Researcher: The target is an ArsR family transcriptional regulator from Actinomycetes, possibly just one domain of it.

Target sequence: MDSNDRLSAIGRALSCTVRLAVLQTLAEGDASVGELTGRMGVTQPNMSNHLAVLRSAGLVTSHRFGRVVRYRLASPEAAGLVTSLTLLANTDPGSPSRPSALERDLPPGS

Starting antibody Fv, with each chain numbered sequentially: VH: EVQLQQSGAELVKPGASVKLSCTASGFTFDWYIMHWVKQRPEQGLEWIGRINLLLRKTRYDPKFQGKATITADTSSNSAYLQVSSLTSEDTAVYYCARQYWSTHVLDYWGQGTSVTVSS VL: DIQMTQTTSSLSASLGDRVTISCRASQDIQANLNWYQQKPDGTVKLLIYYADNLQSGVPSRFSGSGSGTDYSLTISNLEQEDVATYFCQQDYFGIYTFGGGTKLEIK

Folding the sequences together gives this model.
Amino acid sequence: MDSNDRLSAIGRALSCTVRLAVLQTLAEGDASVGELTGRMGVTQPNMSNHLAVLRSAGLVTSHRFGRVVRYRLASPEAAGLVTSLTLLANTDPGSPSRPSALERDLPPGS
Amino acid sequence: EVQLQQSGAELVKPGASVKLSCTASGFTFDWYIMHWVKQRPEQGLEWIGRINLLLRKTRYDPKFQGKATITADTSSNSAYLQVSSLTSEDTAVYYCARQYWSTHVLDYWGQGTSVTVSS
Amino acid sequence: DIQMTQTTSSLSASLGDRVTISCRASQDIQANLNWYQQKPDGTVKLLIYYADNLQSGVPSRFSGSGSGTDYSLTISNLEQEDVATYFCQQDYFGIYTFGGGTKLEIK
Repeated sequence: MDSNDRLSAIGRALSCTVRLAVLQTLAEGDASVGELTGRMGVTQPNMSNHLAVLRSAGLVTSHRFGRVVRYRLASPEAAGLVTSLTLLANTDPGSPSRPSALERDLPPGS
Repeated sequence: EVQLQQSGAELVKPGASVKLSCTASGFTFDWYIMHWVKQRPEQGLEWIGRINLLLRKTRYDPKFQGKATITADTSSNSAYLQVSSLTSEDTAVYYCARQYWSTHVLDYWGQGTSVTVSS
Repeated sequence: DIQMTQTTSSLSASLGDRVTISCRASQDIQANLNWYQQKPDGTVKLLIYYADNLQSGVPSRFSGSGSGTDYSLTISNLEQEDVATYFCQQDYFGIYTFGGGTKLEIK
């Protein structure tokens, strides 16, 4: 897949509230399909379809632990993307750049 | 060699605050999430919360909300726990522990810091 | 809120014994269960993660098992260095809860 096709696939994968919530959850650590299903309140087949879209876009990977499959963000770059999207979504577009809510979630610097 | 070096024992008075430190070495601090765990004398372990540097977010167990404040300084590879309005219930050993950002496992723990709240 | 119960708070055994420590969750945690060892000096180490995966550097006489709500840690061929308190811990949904601990002594 060339870089334009991959960029487009990433964009399509991000255009969904459930998939964005999955990515934000996985930025806090891996999760099983059952955990994600319970957290998002969707059916397991629906969640599996969302995870397939994310995996196809290279945003998540899966790993087997016994009978349980766990999902993770695929790379530090994927985690950075989630961080940037979260920051952008929390910034008031009509005001000067002031990350008030997000800054409260970060240490003030020791 | 992986290390989480915690600050020394504290003897503090009721009503005061204390700030504990946990300094990381031997691994890339920015790729880890730092947790704090409390253990009162002859009691089990209690999760206080964590700081996720990738998401720039803290998360706390509800019973520590407003009581504990977790911060970090990436330039010094250090995480901090501040416990305010100290009472005898805060007399405990406090542990830091690390989580690799893409997992949930606490795979390495600091040596613990003893805090004694006494008049 | 997920509660973790270790009904046996204290356990005595002999060198060479096989011991099993039980842990129960208040709901299905889908093998999101870890085991930690706390030595008498306070040192805490991860033993088992995701119910049955042995952490690197942990002796193979330690093993974990279980699913759903019921989990156990087994120590075969007990050694003196195994004197410790053992804690189970769940991390389902990224919320961390520990069992009350099981103190193991060698008689």

Modeller: Every structure and outcome here reflects a computed view of the interface, and none is a laboratory measurement.

Researcher: What comes of K to R at heavy position 57, in CDR-H2?

Modeller: The prediction is essentially unchanged. Lysine has no stable contact here, while arginine forms a salt bridge with the target's E28. Heavy R50 and R59 already pair with that glutamate, so another positive partner may add little. The starting design remains the current lead.

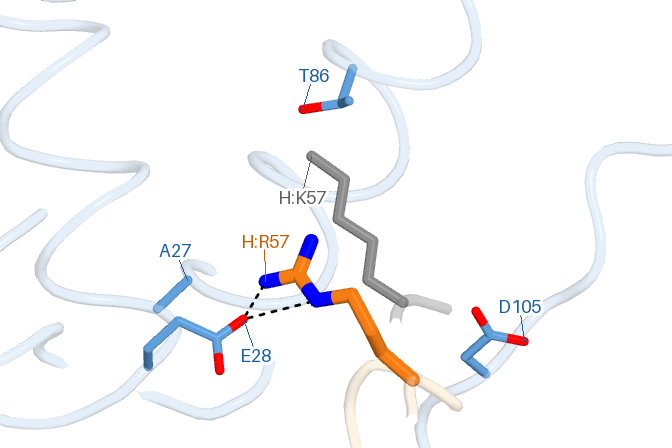
Heavy K57R near the target's A27 and E28, with the old side chain gray, the new one orange and target residues blue. Dashes in these pictures mark polar contacts in a single prediction; the text goes by what most predictions agree on, which may be fewer bonds.

Researcher: And W to T at heavy position 101, in CDR-H3?

Modeller: That underperforms in silico and is dropped. Tryptophan lies against the target's L73, S75, P76 and A79, whereas the threonine variant cannot be placed reliably. The broad ring probably covers a largely nonpolar patch that a small polar side chain cannot span.

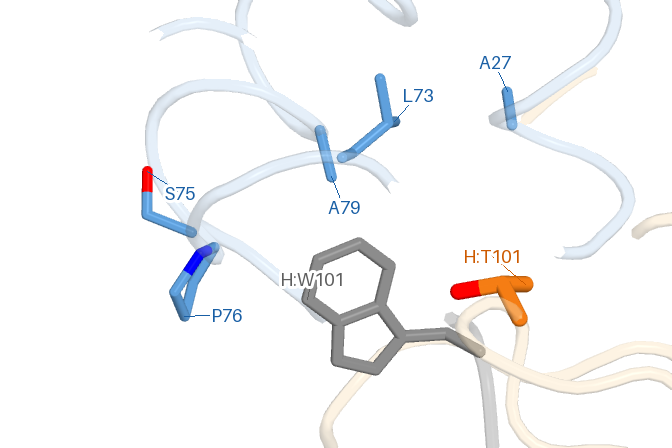
Heavy W101T with the target's L73, S75, P76 and A79.

Researcher: How about T to P at heavy position 28, in CDR-H1?

Modeller: It is computed to be neutral, so threonine stays. Neither residue makes lasting contact with the target, and the loop seems to tolerate proline's stiffer backbone.

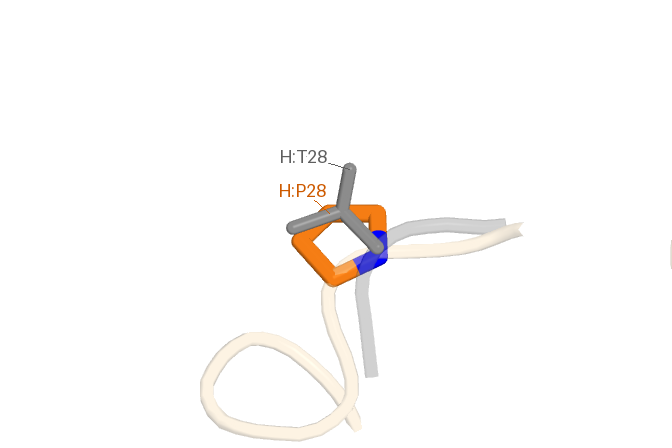
Heavy T28P, with no target residue near enough to draw.

Researcher: What does S to D at heavy position 102, in CDR-H3, do?

Modeller: It performs on a par with the current lead and is not kept. Like serine, aspartate rests against the target's R72 and hydrogen bonds to D30 backbone to backbone. It adds a salt bridge with R72, but the cost of stripping water from the charges may cancel the benefit.

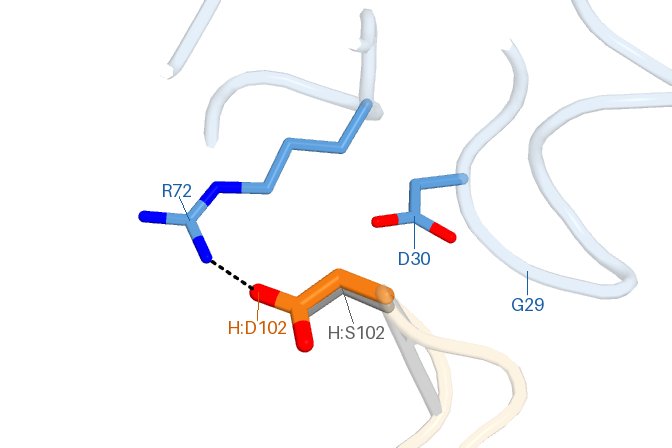
Heavy S102D beside the target's D30 and R72.

Researcher: On the light chain, what about F to R at position 93, in CDR-L3?

Modeller: There is no appreciable predicted change, and phenylalanine stays. Its ring sits against the target's G38, while arginine only grazes G38 and R39. That suggests the aromatic contact contributes little in this design.

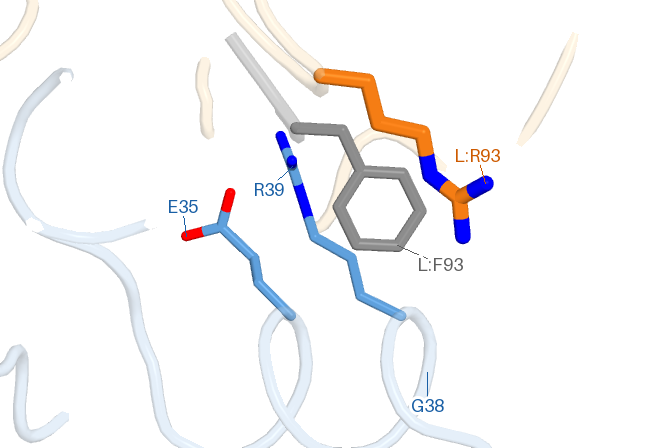
Light F93R near the target's E35, G38 and R39.

Researcher: The next round pairs R to H at heavy position 59, in CDR-H2, with G to H at light position 94, in CDR-L3.

Modeller: Together they give a predicted gain and become the current lead. Heavy 59 gives up its salt bridge with the target's E28, but also stops holding a positive charge near R39; the histidine there has no persistent contact. At light 94, where glycine made no stable contact, histidine nestles against T25, E28 and G29 and hydrogen bonds to the D30 backbone.

Elsewhere, heavy H104 gains a hydrogen bond to the target's R70, and heavy W101 loses touch with A79. Filling space and easing repulsion are both plausible causes, but neither substitution is tested alone.

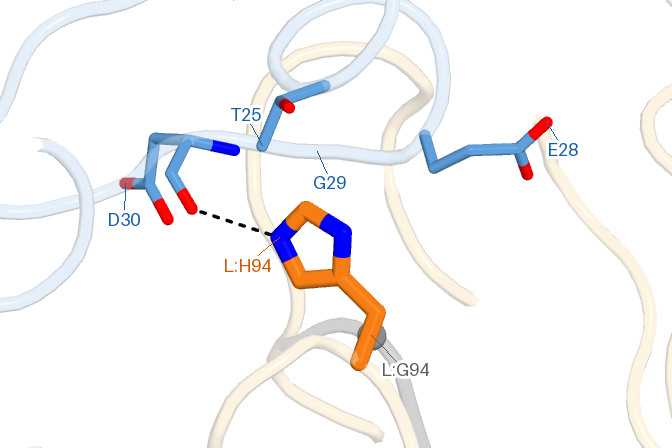
Light G94H with the target's T25, E28, G29 and D30.

Researcher: Building on that pair, what about N to S at heavy position 52, in CDR-H2?

Modeller: The result is level in silico, so asparagine remains. The shorter serine loses the hydrogen bond to the target's A27 backbone. Meanwhile, heavy W101 regains A79 and light F93 meets E35, which may compensate.

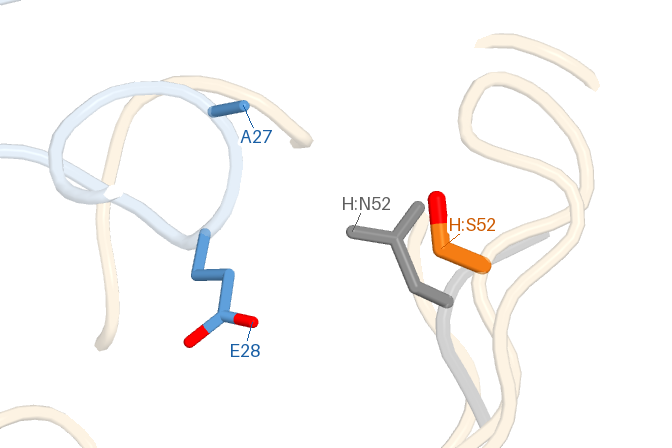
Heavy N52S near the target's A27 and E28.

Researcher: And N to S at light position 53, in CDR-L2?

Modeller: Again the prediction hardly moves, and the current lead stands. Asparagine leans on the target's F65, which serine only brushes. Heavy L55 also trades contact with A79 for E28. The contact at light 53 looks dispensable.

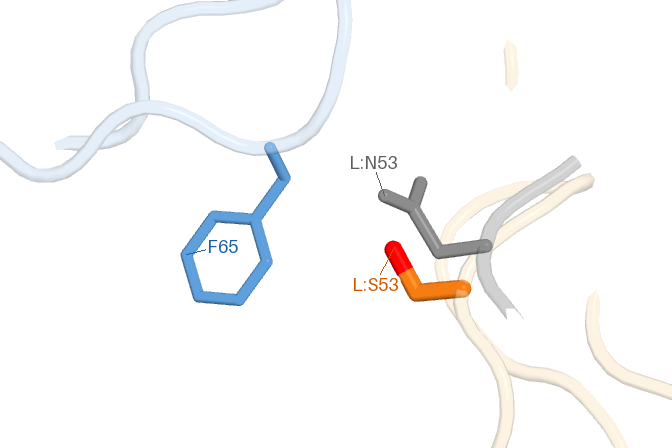
Light N53S beside the target's F65.

Researcher: What happens with N to Y at light position 32, in CDR-L1?

Modeller: It brings a large predicted loss and is discarded. Asparagine hydrogen bonds to both E35 and R70 on the target, and with tyrosine no dependable binding arrangement emerges. A rigid, bulky ring may fit poorly between those charged side chains.

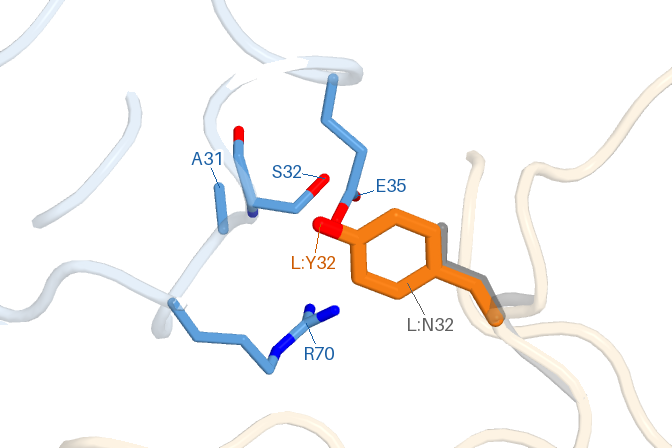
Light N32Y, overlaid on the earlier design's pose, with the target's S32, E35 and R70.

Researcher: What about N to R at that same light position?

Modeller: That is computed to be about even, so asparagine stays. Arginine replaces the hydrogen bonds with packing and a salt bridge to the target's E35, but brings its charge close to R70. The binder shifts: heavy W101 picks up A79, while heavy N52, L54 and L55 lose contacts. Size alone therefore seems not to explain the tyrosine result, since a long, flexible side chain is tolerated.

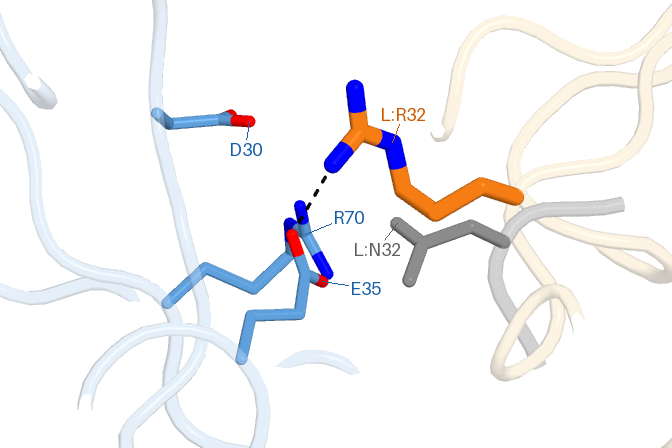
Light N32R with the target's D30, E35 and R70.

Researcher: How does F to L at light position 93 fare?

Modeller: It outperforms the current lead in silico and takes its place. In this background, phenylalanine lies against the target's R39 and hydrogen bonds to it through its own backbone. Leucine packs against both E35 and R39, perhaps fitting their aliphatic stems better than a flat ring does. Light H94 gains a hydrogen bond to the T25 backbone, and light Y50 exchanges its bond to D30 for contact with V68, so the benefit may be spread out.

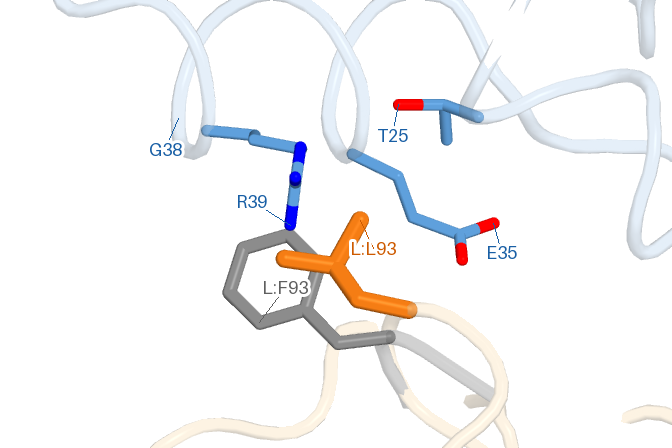
Light F93L with the target's T25, E35, G38 and R39.

Researcher: With leucine in place, what about S to R at heavy position 102?

Modeller: No real difference is predicted, and serine is retained. Arginine keeps the packing against the target's R72 and adds hydrogen bonds to T61 and the L73 backbone, perhaps offset by repulsion from R72. Neither charge has helped at this position.

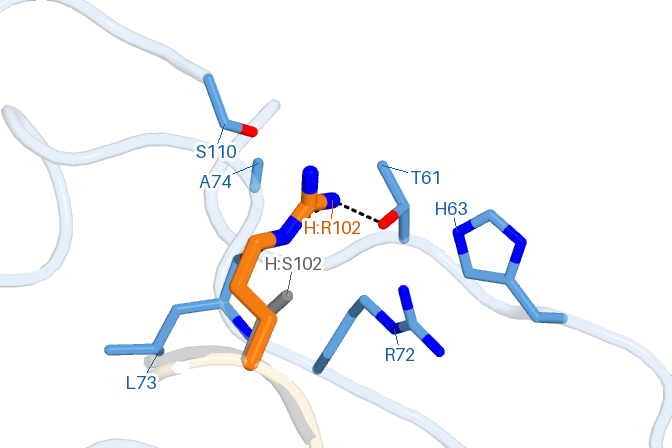
Heavy S102R near the target's T61, R72 and L73.

Researcher: And Q to E at light position 30, in CDR-L1?

Modeller: It ties in silico and is not adopted. Both residues touch the target's G34 and hydrogen bond to the E35 backbone, and glutamate adds a bond to S32. Light Y50 recovers its bond to D30 but leaves V68, and light N32 loses packing against E35. These exchanges appear to balance.

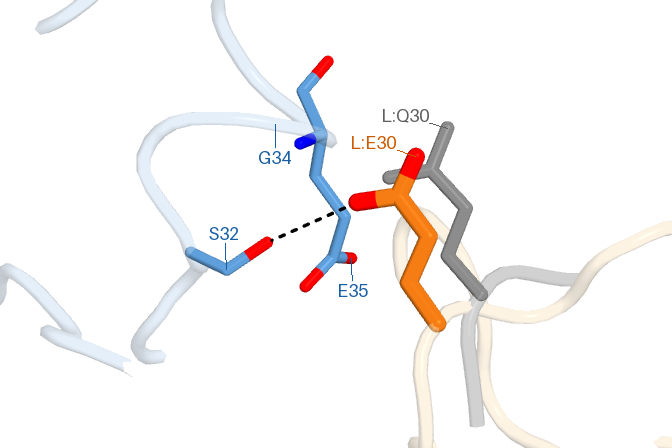
Light Q30E with the target's S32, G34 and E35.

Researcher: Suppose Q to E at light position 30 comes together with K to R at heavy position 57.

Modeller: The combination is also computed to be neutral, leaving the current lead unchanged. Heavy K57 now forms a salt bridge with the target's E28, so arginine merely preserves it. Light E30 repeats the exchanges just described, while the binder shifts and light H94 loses its bond to the T25 backbone.

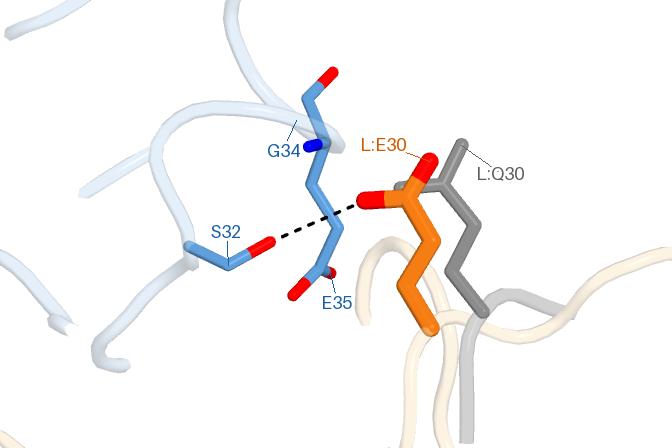
Light Q30E, from the paired substitution, beside the target's S32, G34 and E35.

Researcher: What about H to S at heavy position 104, in CDR-H3?

Modeller: This is computed to be favorable and becomes the current lead. Histidine hydrogen bonds to the target's D30, but serine engages it more fully, using both hydroxyl and backbone and reaching D30's backbone as well as its side chain. The smaller residue probably lets the loops meet more closely.

Heavy N52 also gains a hydrogen bond to E28, light Y50 regains its bond to D30, and heavy W101 returns to A79. Some packing is lost: heavy L54 with P76, light N32 with E35, and light Y50 with V68.

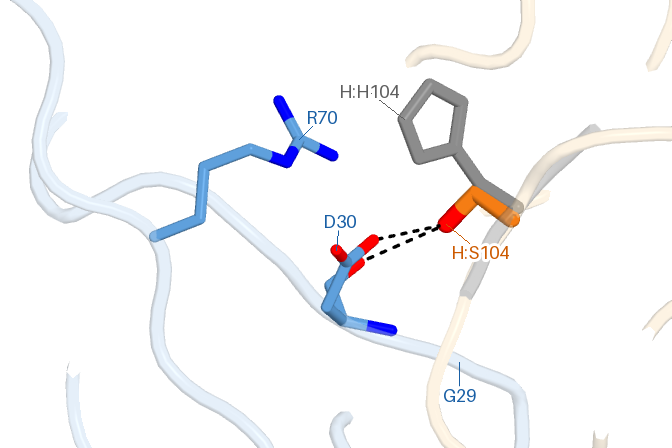
Heavy H104S with the target's G29, D30 and R70.

Researcher: And S to N at heavy position 102, together with Y to V at light position 50, in CDR-L2?

Modeller: The pair makes little predicted difference and is not carried forward. Asparagine still rests on the target's R72, adding a backbone-to-backbone bond with D30 and a hydrogen bond to the L73 backbone. Valine loses tyrosine's bond and packing with D30, keeps F65 and R70, and adds V68. Heavy T103 gains a backbone bond to D30 as heavy S104 loses one, and light N53 meets F65. One substitution could be masking the other's effect.

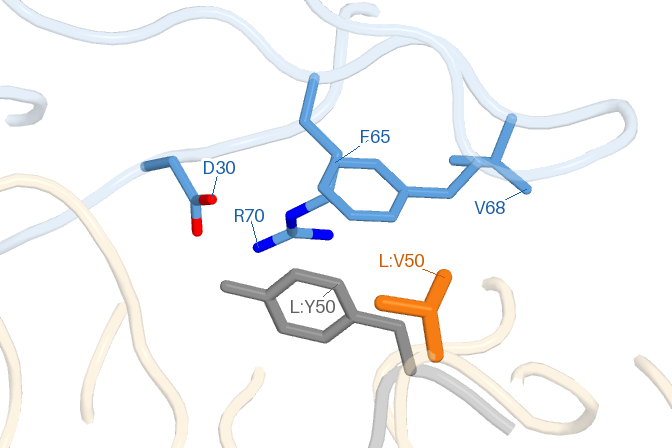
Light Y50V with the target's D30, F65, V68 and R70.

Researcher: Which design comes out best overall?

Modeller: The one carrying R to H at heavy 59, H to S at heavy 104, F to L at light 93 and G to H at light 94. It shows a large predicted gain over the start, with a confidently modelled interface.

Its sequence: VH: EVQLQQSGAELVKPGASVKLSCTASGFTFDWYIMHWVKQRPEQGLEWIGRINLLLRKTHYDPKFQGKATITADTSSNSAYLQVSSLTSEDTAVYYCARQYWSTSVLDYWGQGTSVTVSS VL: DIQMTQTTSSLSASLGDRVTISCRASQDIQANLNWYQQKPDGTVKLLIYYADNLQSGVPSRFSGSGSGTDYSLTISNLEQEDVATYFCQQDYLHIYTFGGGTKLEIK

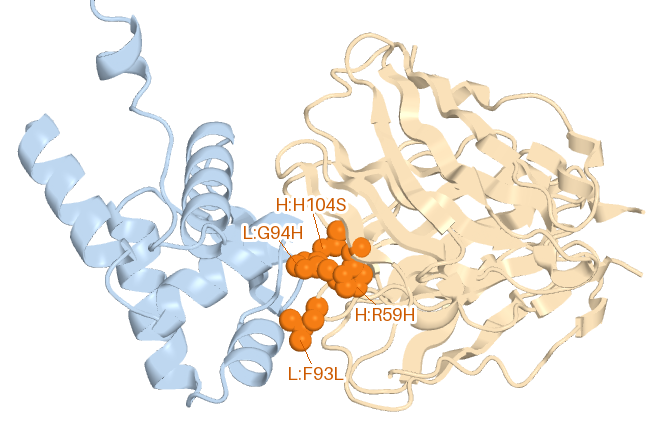
The whole final complex, with the target pale blue, the binder pale orange and side chains that differ from the start as orange spheres.

Researcher: So what does this target want from a binder?

Modeller: The predictions favor close hydrogen bonding along the target's A27 to D30 stretch. A small serine at heavy 104 and tyrosine at light 50 engage D30, while heavy R50, N52 and Q99 surround E28. Histidine at light 94 lies along T25, E28 and G29, though its benefit is seen only together with histidine at heavy 59.

They also favor a broad aromatic at heavy 101 over the patch from L73 to A79, leucine at light 93 against E35 and R39, and a polar residue such as asparagine at light 32 between E35 and R70. Light Y49 and Y50 cover F65, although valine at light 50 is tolerated in one pairing.

They argue against shrinking heavy 101 to threonine or putting tyrosine at light 32. Changes at heavy 57, heavy 102 and light 30 bring no predicted advantage, even when they add a salt bridge or hydrogen bond, so fit appears to matter more here than extra charge.